Substitutions in a minibinder against the Pokkenvirus tail assembly chaperone

Target, the tail assembly chaperone from Pokkenvirus (possibly a single domain of it): MQDHVKKHYFIACGQVAWRRSADSDVLQVVPANSVAAFDEPFIRQFNLAQINASLVNNVGSLIGEEIDPTLVAGVTIMSISSLGYMSEEQFRAQPNGAVLAQEIRGQIDAAEAAEAAAADQAERA

Starting design, a 66-residue minibinder: NDFLDDFGISDEDKKLFRRIIRKFEEAIREATSEEDRARALEAMRRFLGPEMFDAYEEELDREASQ

Predicted starting complex, target first:
């Protein structure tokens, strides 16, 4: 049910800089991207906090260890691009040849039936 | 009762923010100096942004006064 609700999807590219420990001056810097979906077609300041948190989480997943957010020195968002207005189902859709083929065949069958009916009526007229 | 509800955040993102908040709370609790505590609070404010941090502090004040 809720997977039919459409939202405005964005992709953000950025990099996360963090220290390995509180005692270290050496920064680790890793780029990542993140996808976000919001109710409105614009980005407010708190949406940037959501994107920052997601970028840190995604870097952690990429390197195989959770990044301690207290050690994050900064998150630099380099770009944010609109992906469009869609439902989560549409965003997560994988090619499902059987389902897609059934939908297309249904549309073709309906169009062919309508055309055949029109041709038959014209012939009998 | 969750202050994150006011921000229209998905259930998945709420879990992420709660995990982040727990990490900052642990750092604040484990701080051994006022300088370290202040640094952890400032880092938390920077990470969450001013709107979410203000809401978080308001929720803490409400809980502390119960």
């Amino acid at each position: 049910m809720q997977d039919h609700v459409k939202k405005h999807y964005f992709i953000a590219c950025g990099q996360v800089a963090w220290r390995r420990s509180a005692d270290s001056d050496v920064l680790q810097v890793v780029p990542a991207n993140s996808v976000a979906a919001f109710d409105e077609p614009f980005i407010r300041q708190f949406n940037l906090a959501q994107i920052n948190a997601s970028l840190v989480n995604n870097v952690g997943s990429l390197i195989g260890e959770e990044i301690d957010p207290t050690l994050v020195a900064g998150v630099t968002i380099m770009s944010i691009s609109s992906l469009g207005y869609m439902s989560e189902e549409q965003f997560r859709a994988q090619p499902n040849g059987a389902v897609l083929a059934q939908e297309i065949r249904g549309q073709i069958d309906a169009a062919e039936a309508a055309e055949a009916a029109a041709a038959d009526q014209a012939e009998r007229a | 009762n969750d202050f994150l509800d006011d921000f229209g955040i998905s259930d998945e993102d709420k879990k992420l923010f709660r995990r982040i908040i727990r990490k900052f709370e642990e750092a604040i609790r484990e701080a051994t100096s006022e300088e370290d505590r202040a640094r952890a609070l400032e880092a938390m404010r920077r990470f969450l942004g001013p709107e979410m941090f203000d809401a978080y502090e308001e929720e803490l004040d409400r809980e502390a006064s119960q």

All structures and binding changes described here are computational predictions, not experimental observations.

Step 1. In the presence of K23R, predicted binding to the target appears enhanced. K23, in the binder's first helix, rests only against the target's P69. Arginine keeps that contact, extends it to the target's D68 and T70, and forms a salt bridge with D68 and a hydrogen bond to T70. The charge is the same, so the advantage probably comes from the broad guanidinium group, which can serve several polar partners at once. K23R is carried into the parent sequence, the best design so far and the basis for each new comparison.

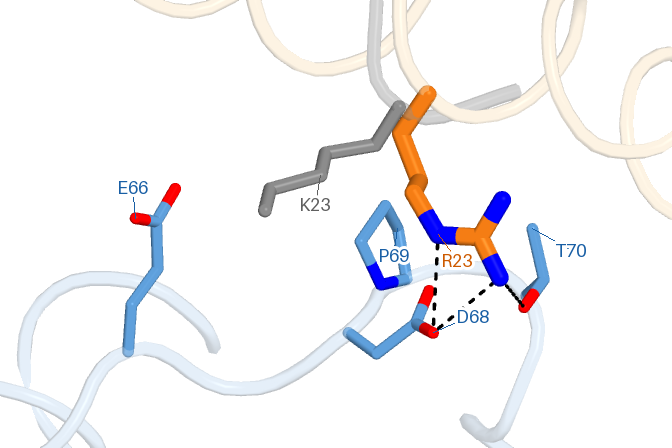
K23R beside the target's E66, D68, P69 and T70, with the old side chain in gray, the new one in orange and target residues in blue. Here and below, any dashes link polar atoms that lie close in one sampled model; the text goes by what most predictions agree on, which may be fewer bonds.

Step 2. The predicted binding outcome for F24W, with the parent sequence as the point of comparison, is a loss. Tryptophan lies against the target's P69 and T70 just as phenylalanine does, but the binder's F47, in the second helix, loses touch with the target's P69 and V72. The larger ring seems to gain no new partner while disturbing the packing nearby. F24 stays.

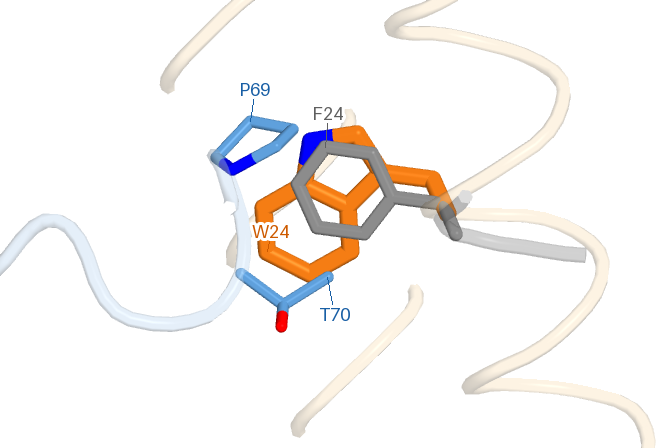
F24W with the target's P69 and T70.

Step 3. R23L/F24L is computed to be strongly negative for binding relative to the parent sequence. The variant has no reliable placement on the target, so its contacts cannot be read. Leucine at 23 cannot pair with the target's D68 or hydrogen bond to T70, and leucine at 24 lacks the flat ring that covers P69 and T70. Either change could be responsible, and neither is kept.

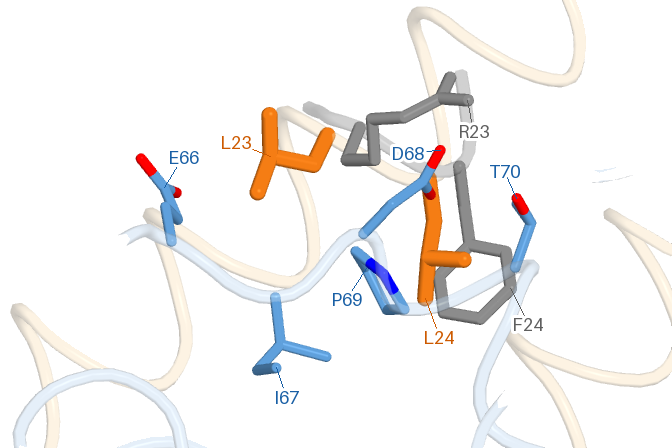
R23L/F24L with the target's stretch from E66 to T70.

Step 4. Following F17L/F47L, the binder is predicted to bind the target more strongly. In the first helix, F17 sits against the target's Q50 and A53, whereas L17 only grazes A49, Q50 and A53. In the second, F47 spans the target's A53, V56, P69 and V72, and L47 trades these for packing and a backbone hydrogen bond with the target's N52. The binder's M52 also comes to rest on the target's A49. Smaller side chains may let the binder settle more comfortably against this target helix, but the step does not separate the two substitutions. Both are carried forward.

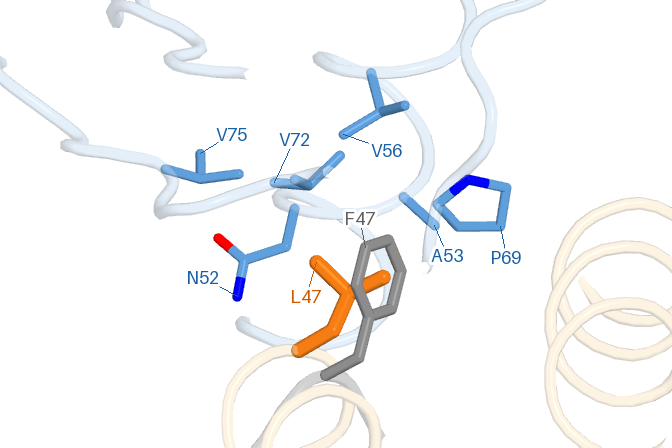
F47L with the target's N52, A53, V56, P69, V72 and V75.

Step 5. Following D13N, the modelled complex shows essentially unchanged binding. Aspartate and asparagine at this first-helix position both hydrogen bond to the target's Q50, which suggests that the contact needs a polar group but not a charge. The binder's L16 picks up a contact with the target's S54, to no evident benefit. The parent sequence retains D13.

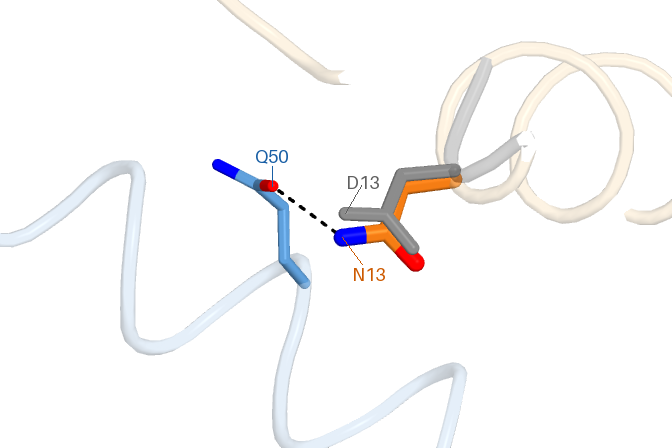
D13N with the target's Q50.

Step 6. In the presence of L16V, computed binding appears diminished. Valine still meets the target's A53 and N57, and the binder's L17 gains packing against the target's Q50. However, the binder's R19, one helical turn along, loses its salt bridge with the target's E66. Valine is shorter than leucine and less suited to a helix, so it may alter how this part of the first helix sits. L16 stays.

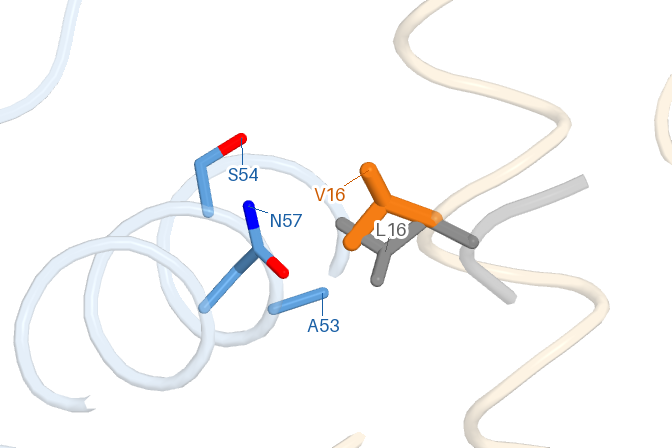
L16V with the target's A53, S54 and N57.

Step 7. The predicted binding outcome for R19K/L47F, set against the parent sequence, is a wash. Lysine at 19 preserves the salt bridge with the target's E66 but drops arginine's hydrogen bond to N57. Phenylalanine, back at 47, gives up the backbone hydrogen bond to the target's N52 and lies across N52, A53, V56 and V72. The wider nonpolar contact may offset the lost hydrogen bonds, or each substitution may simply matter little. Neither is adopted.

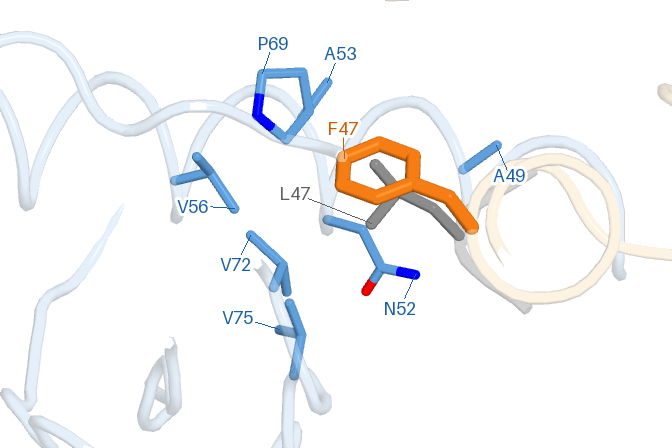
L47F with nearby target residues, including N52, A53, V56 and V72.

Step 8. G8P is computed to be positive for binding compared with the parent sequence. G8, in the loop before the binder's first helix, has no lasting contact with the target. Proline sets its ring against the target's F46, and the neighboring I9 of the binder joins it there. Farther away, the binder's R46 gains a hydrogen bond to the backbone of the target's A73, and the binder's E51 packs against the target's Q45. Replacing flexible glycine plausibly steadies the loop while giving it a side chain that can touch the target. G8P enters the parent sequence.

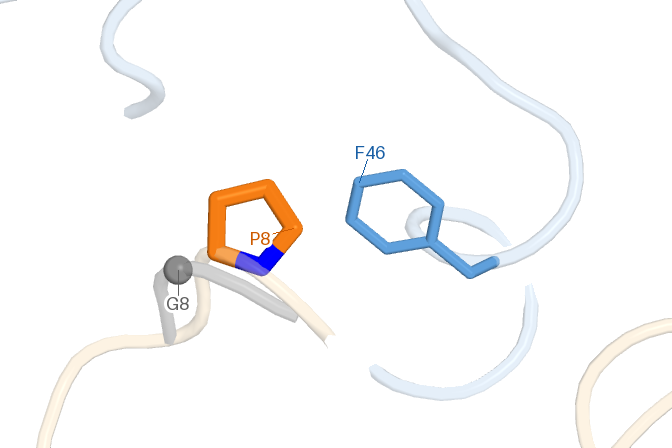
G8P with the target's F46.

Step 9. Following L48K, the binder is predicted to bind far more weakly. L48, in the second helix, only brushes the target's A49, yet the lysine variant cannot be placed on the target with confidence. So light a contact does not explain so large a loss. The leucine may support the binder's own core, or a charge may be costly next to the nonpolar A49. L48 stays.

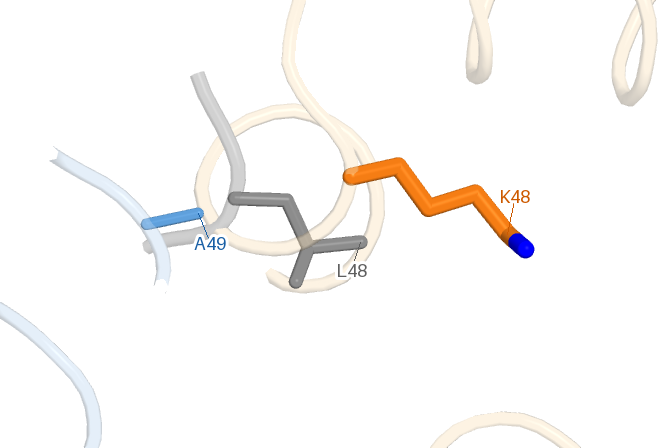
L48K near the target's A49, with the variant laid onto the parent sequence's pose.

Step 10. Following R19K, now on its own, the modelled complex shows about the same binding. As in step 7, lysine maintains the salt bridge with the target's E66 and forgoes the hydrogen bond to N57. That hydrogen bond therefore looks dispensable, and either basic residue appears to serve here. The parent sequence keeps R19.

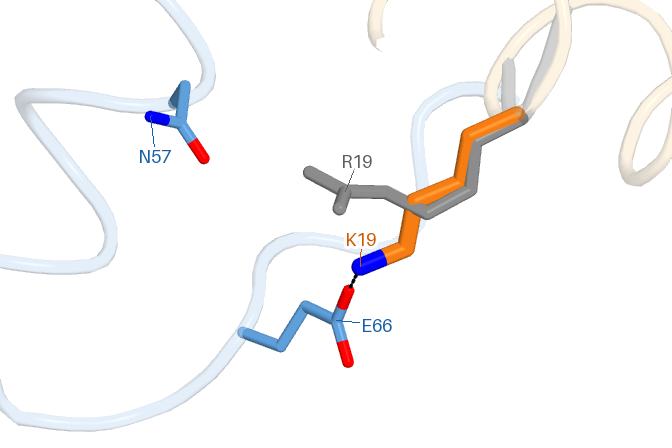
R19K with the target's N57 and E66.

Step 11. In the presence of I20L/A43P, predicted binding appears sharply diminished. No dependable bound arrangement emerges. In the parent sequence, I20 bridges the target's A53 and P69, while A43 makes only glancing contact with the target's V72. Proline lacks the backbone NH that a helix needs and could distort the binder's second helix, and leucine's different branching could spoil the fit at 20. The two effects cannot be told apart, and both substitutions are dropped.

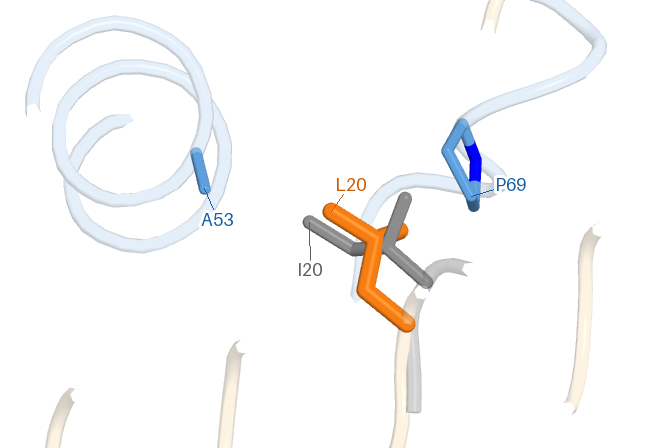
I20L near the target's A53 and P69, with the variant laid onto the parent sequence's pose.

Step 12. For T32K, the computed binding outcome relative to the parent sequence is a wash. Position 32 lies in the loop after the binder's first helix, and neither threonine nor lysine engages the target consistently. The added positive charge presumably has no partner within reach. T32 stays.

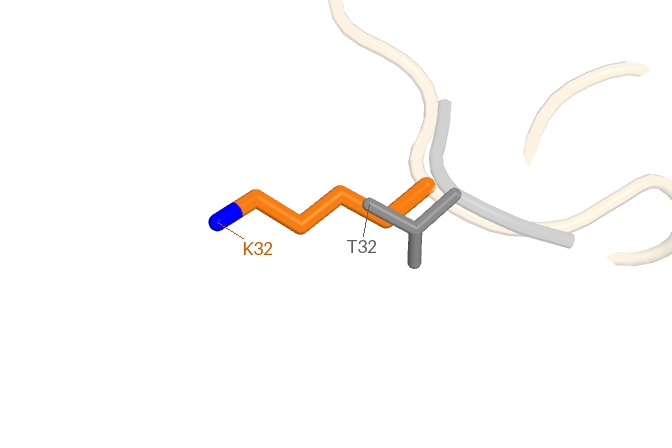
T32K, with no target residue close enough to be drawn.

Step 13. R19K/R23N is computed to be strongly negative for binding against the parent sequence. The variant finds no convincing position on the target. Because R19K alone is neutral in this same parent sequence, suspicion falls on R23N, although a combined effect is possible. Asparagine is short and uncharged, so it cannot form the salt bridge with the target's D68 and is unlikely to stretch across P69 and T70. Both arginines remain.

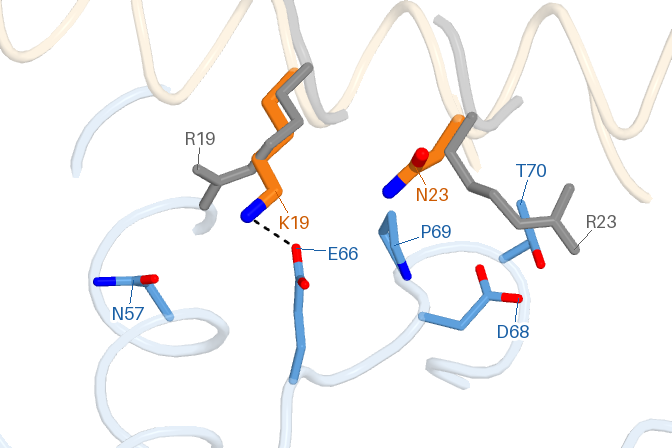
R19K/R23N with the target's N57, E66, D68, P69 and T70.

Step 14. Following F24N, the binder is expected to bind the target much more weakly. Its placement becomes uncertain once a small amide replaces the ring that covers the target's P69 and T70. Taken with the predicted loss for tryptophan, this suggests that the site needs a nonpolar surface of about phenylalanine's size. F24 is retained.

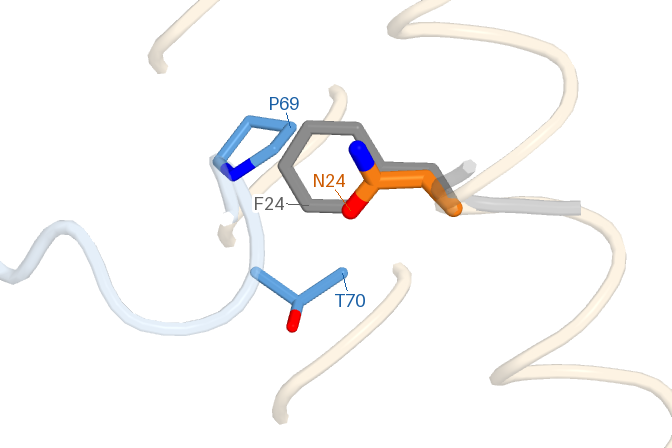
F24N near the target's P69 and T70, with the variant laid onto the parent sequence's pose.

Step 15. Following E25D/E42A, the modelled complex shows improved binding. Neither position 25, in the first helix, nor 42, in the second, holds a steady contact with the target before or after. The differences appear in the binder's third helix, where E51 gains a backbone hydrogen bond to the target's Q45 and leaves the target's F46, while M52 packs against F46. The effect seems indirect, and the contacts reveal neither how it arises nor which substitution causes it. Both are carried forward.

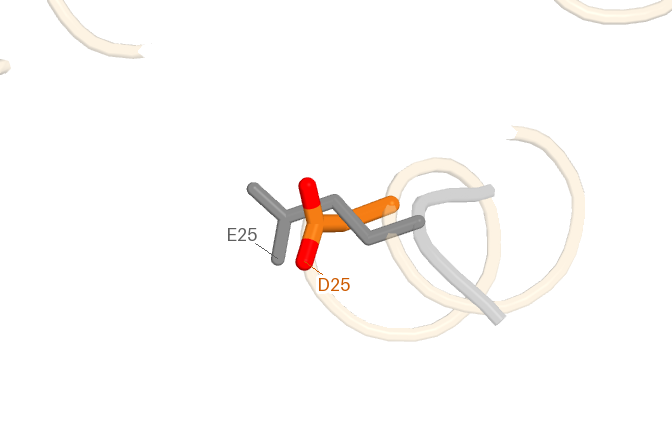
E25D, with no target residue close enough to be drawn.

Step 16. In the presence of P8N, predicted binding appears unaffected. Asparagine exchanges proline's packing against the target's F46 for a hydrogen bond to the target's D39, and the binder's M52 also loses contact with F46. The new polar contact may compensate. Proline is thus not the only option at 8, and what it shares with asparagine, a side chain that reaches the target and less backbone freedom than glycine, may be what counts. P8 stays.

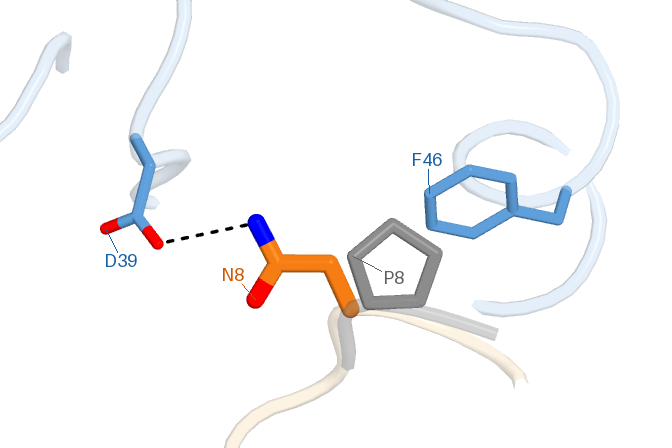
P8N with the target's D39 and F46.

Step 17. The predicted binding outcome for L16N/A27R, measured against the parent sequence, is a large loss. Asparagine at 16 no longer holds the target's A53 and N57. Farther along the first helix, A27 only skims the target's T70, whereas R27 packs against it and forms a salt bridge with the target's D68. The binder's E51 loses its backbone hydrogen bond to the target's Q45. Given the result for L16V, the missing leucine is the likelier cause, though R27 could also compete with the binder's R23 for D68. Neither substitution is kept.

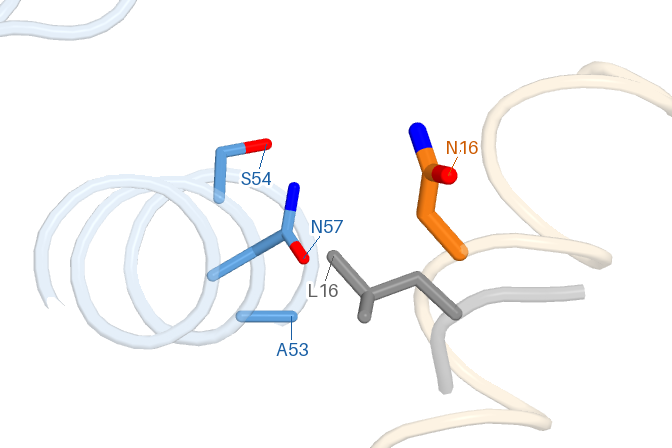
L16N with the target's A53, S54 and N57.

The best design overall comes from step 15 and carries G8P/F17L/K23R/E25D/E42A/F47L. It is predicted to bind far better than the starting design, with a confidently modelled interface.

Final sequence: NDFLDDFPISDEDKKLLRRIIRRFDEAIREATSEEDRARALAAMRRLLGPEMFDAYEEELDREASQ

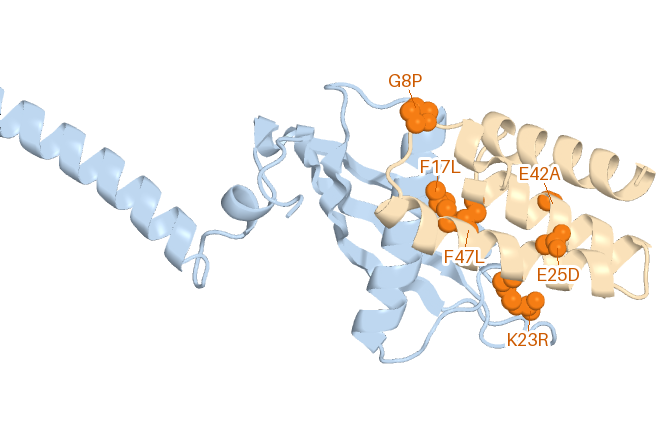
The whole final complex, with the target in pale blue, the binder in pale orange and side chains that differ from the start as orange spheres.

The predictions favor a binder that lays nonpolar side chains along the target's helix from Q45 to N57. The binder's F7, P8, I9 and M52 gather around the target's F46, its L17 meets A49 and Q50, and its L16 covers A53 and N57. Leucine is preferred at 16, while 8 accepts proline or asparagine and 47, beside the target's N52, appears to accept leucine or phenylalanine. The binder's P50 and E51 add contacts with the target's Q45, and its R46 with the backbone of A73.

Around the target's P69, the predictions favor close packing by the binder's I20 and F24, with basic residues facing the adjacent acids: arginine at 23 for D68, and arginine or lysine at 19 for E66. They argue against a bulkier ring or a small polar residue at 24, a shorter side chain at 16 and lysine at 48. Uncharged replacements at 23 and the I20L/A43P pair also look best avoided, though that evidence comes only from combined substitutions.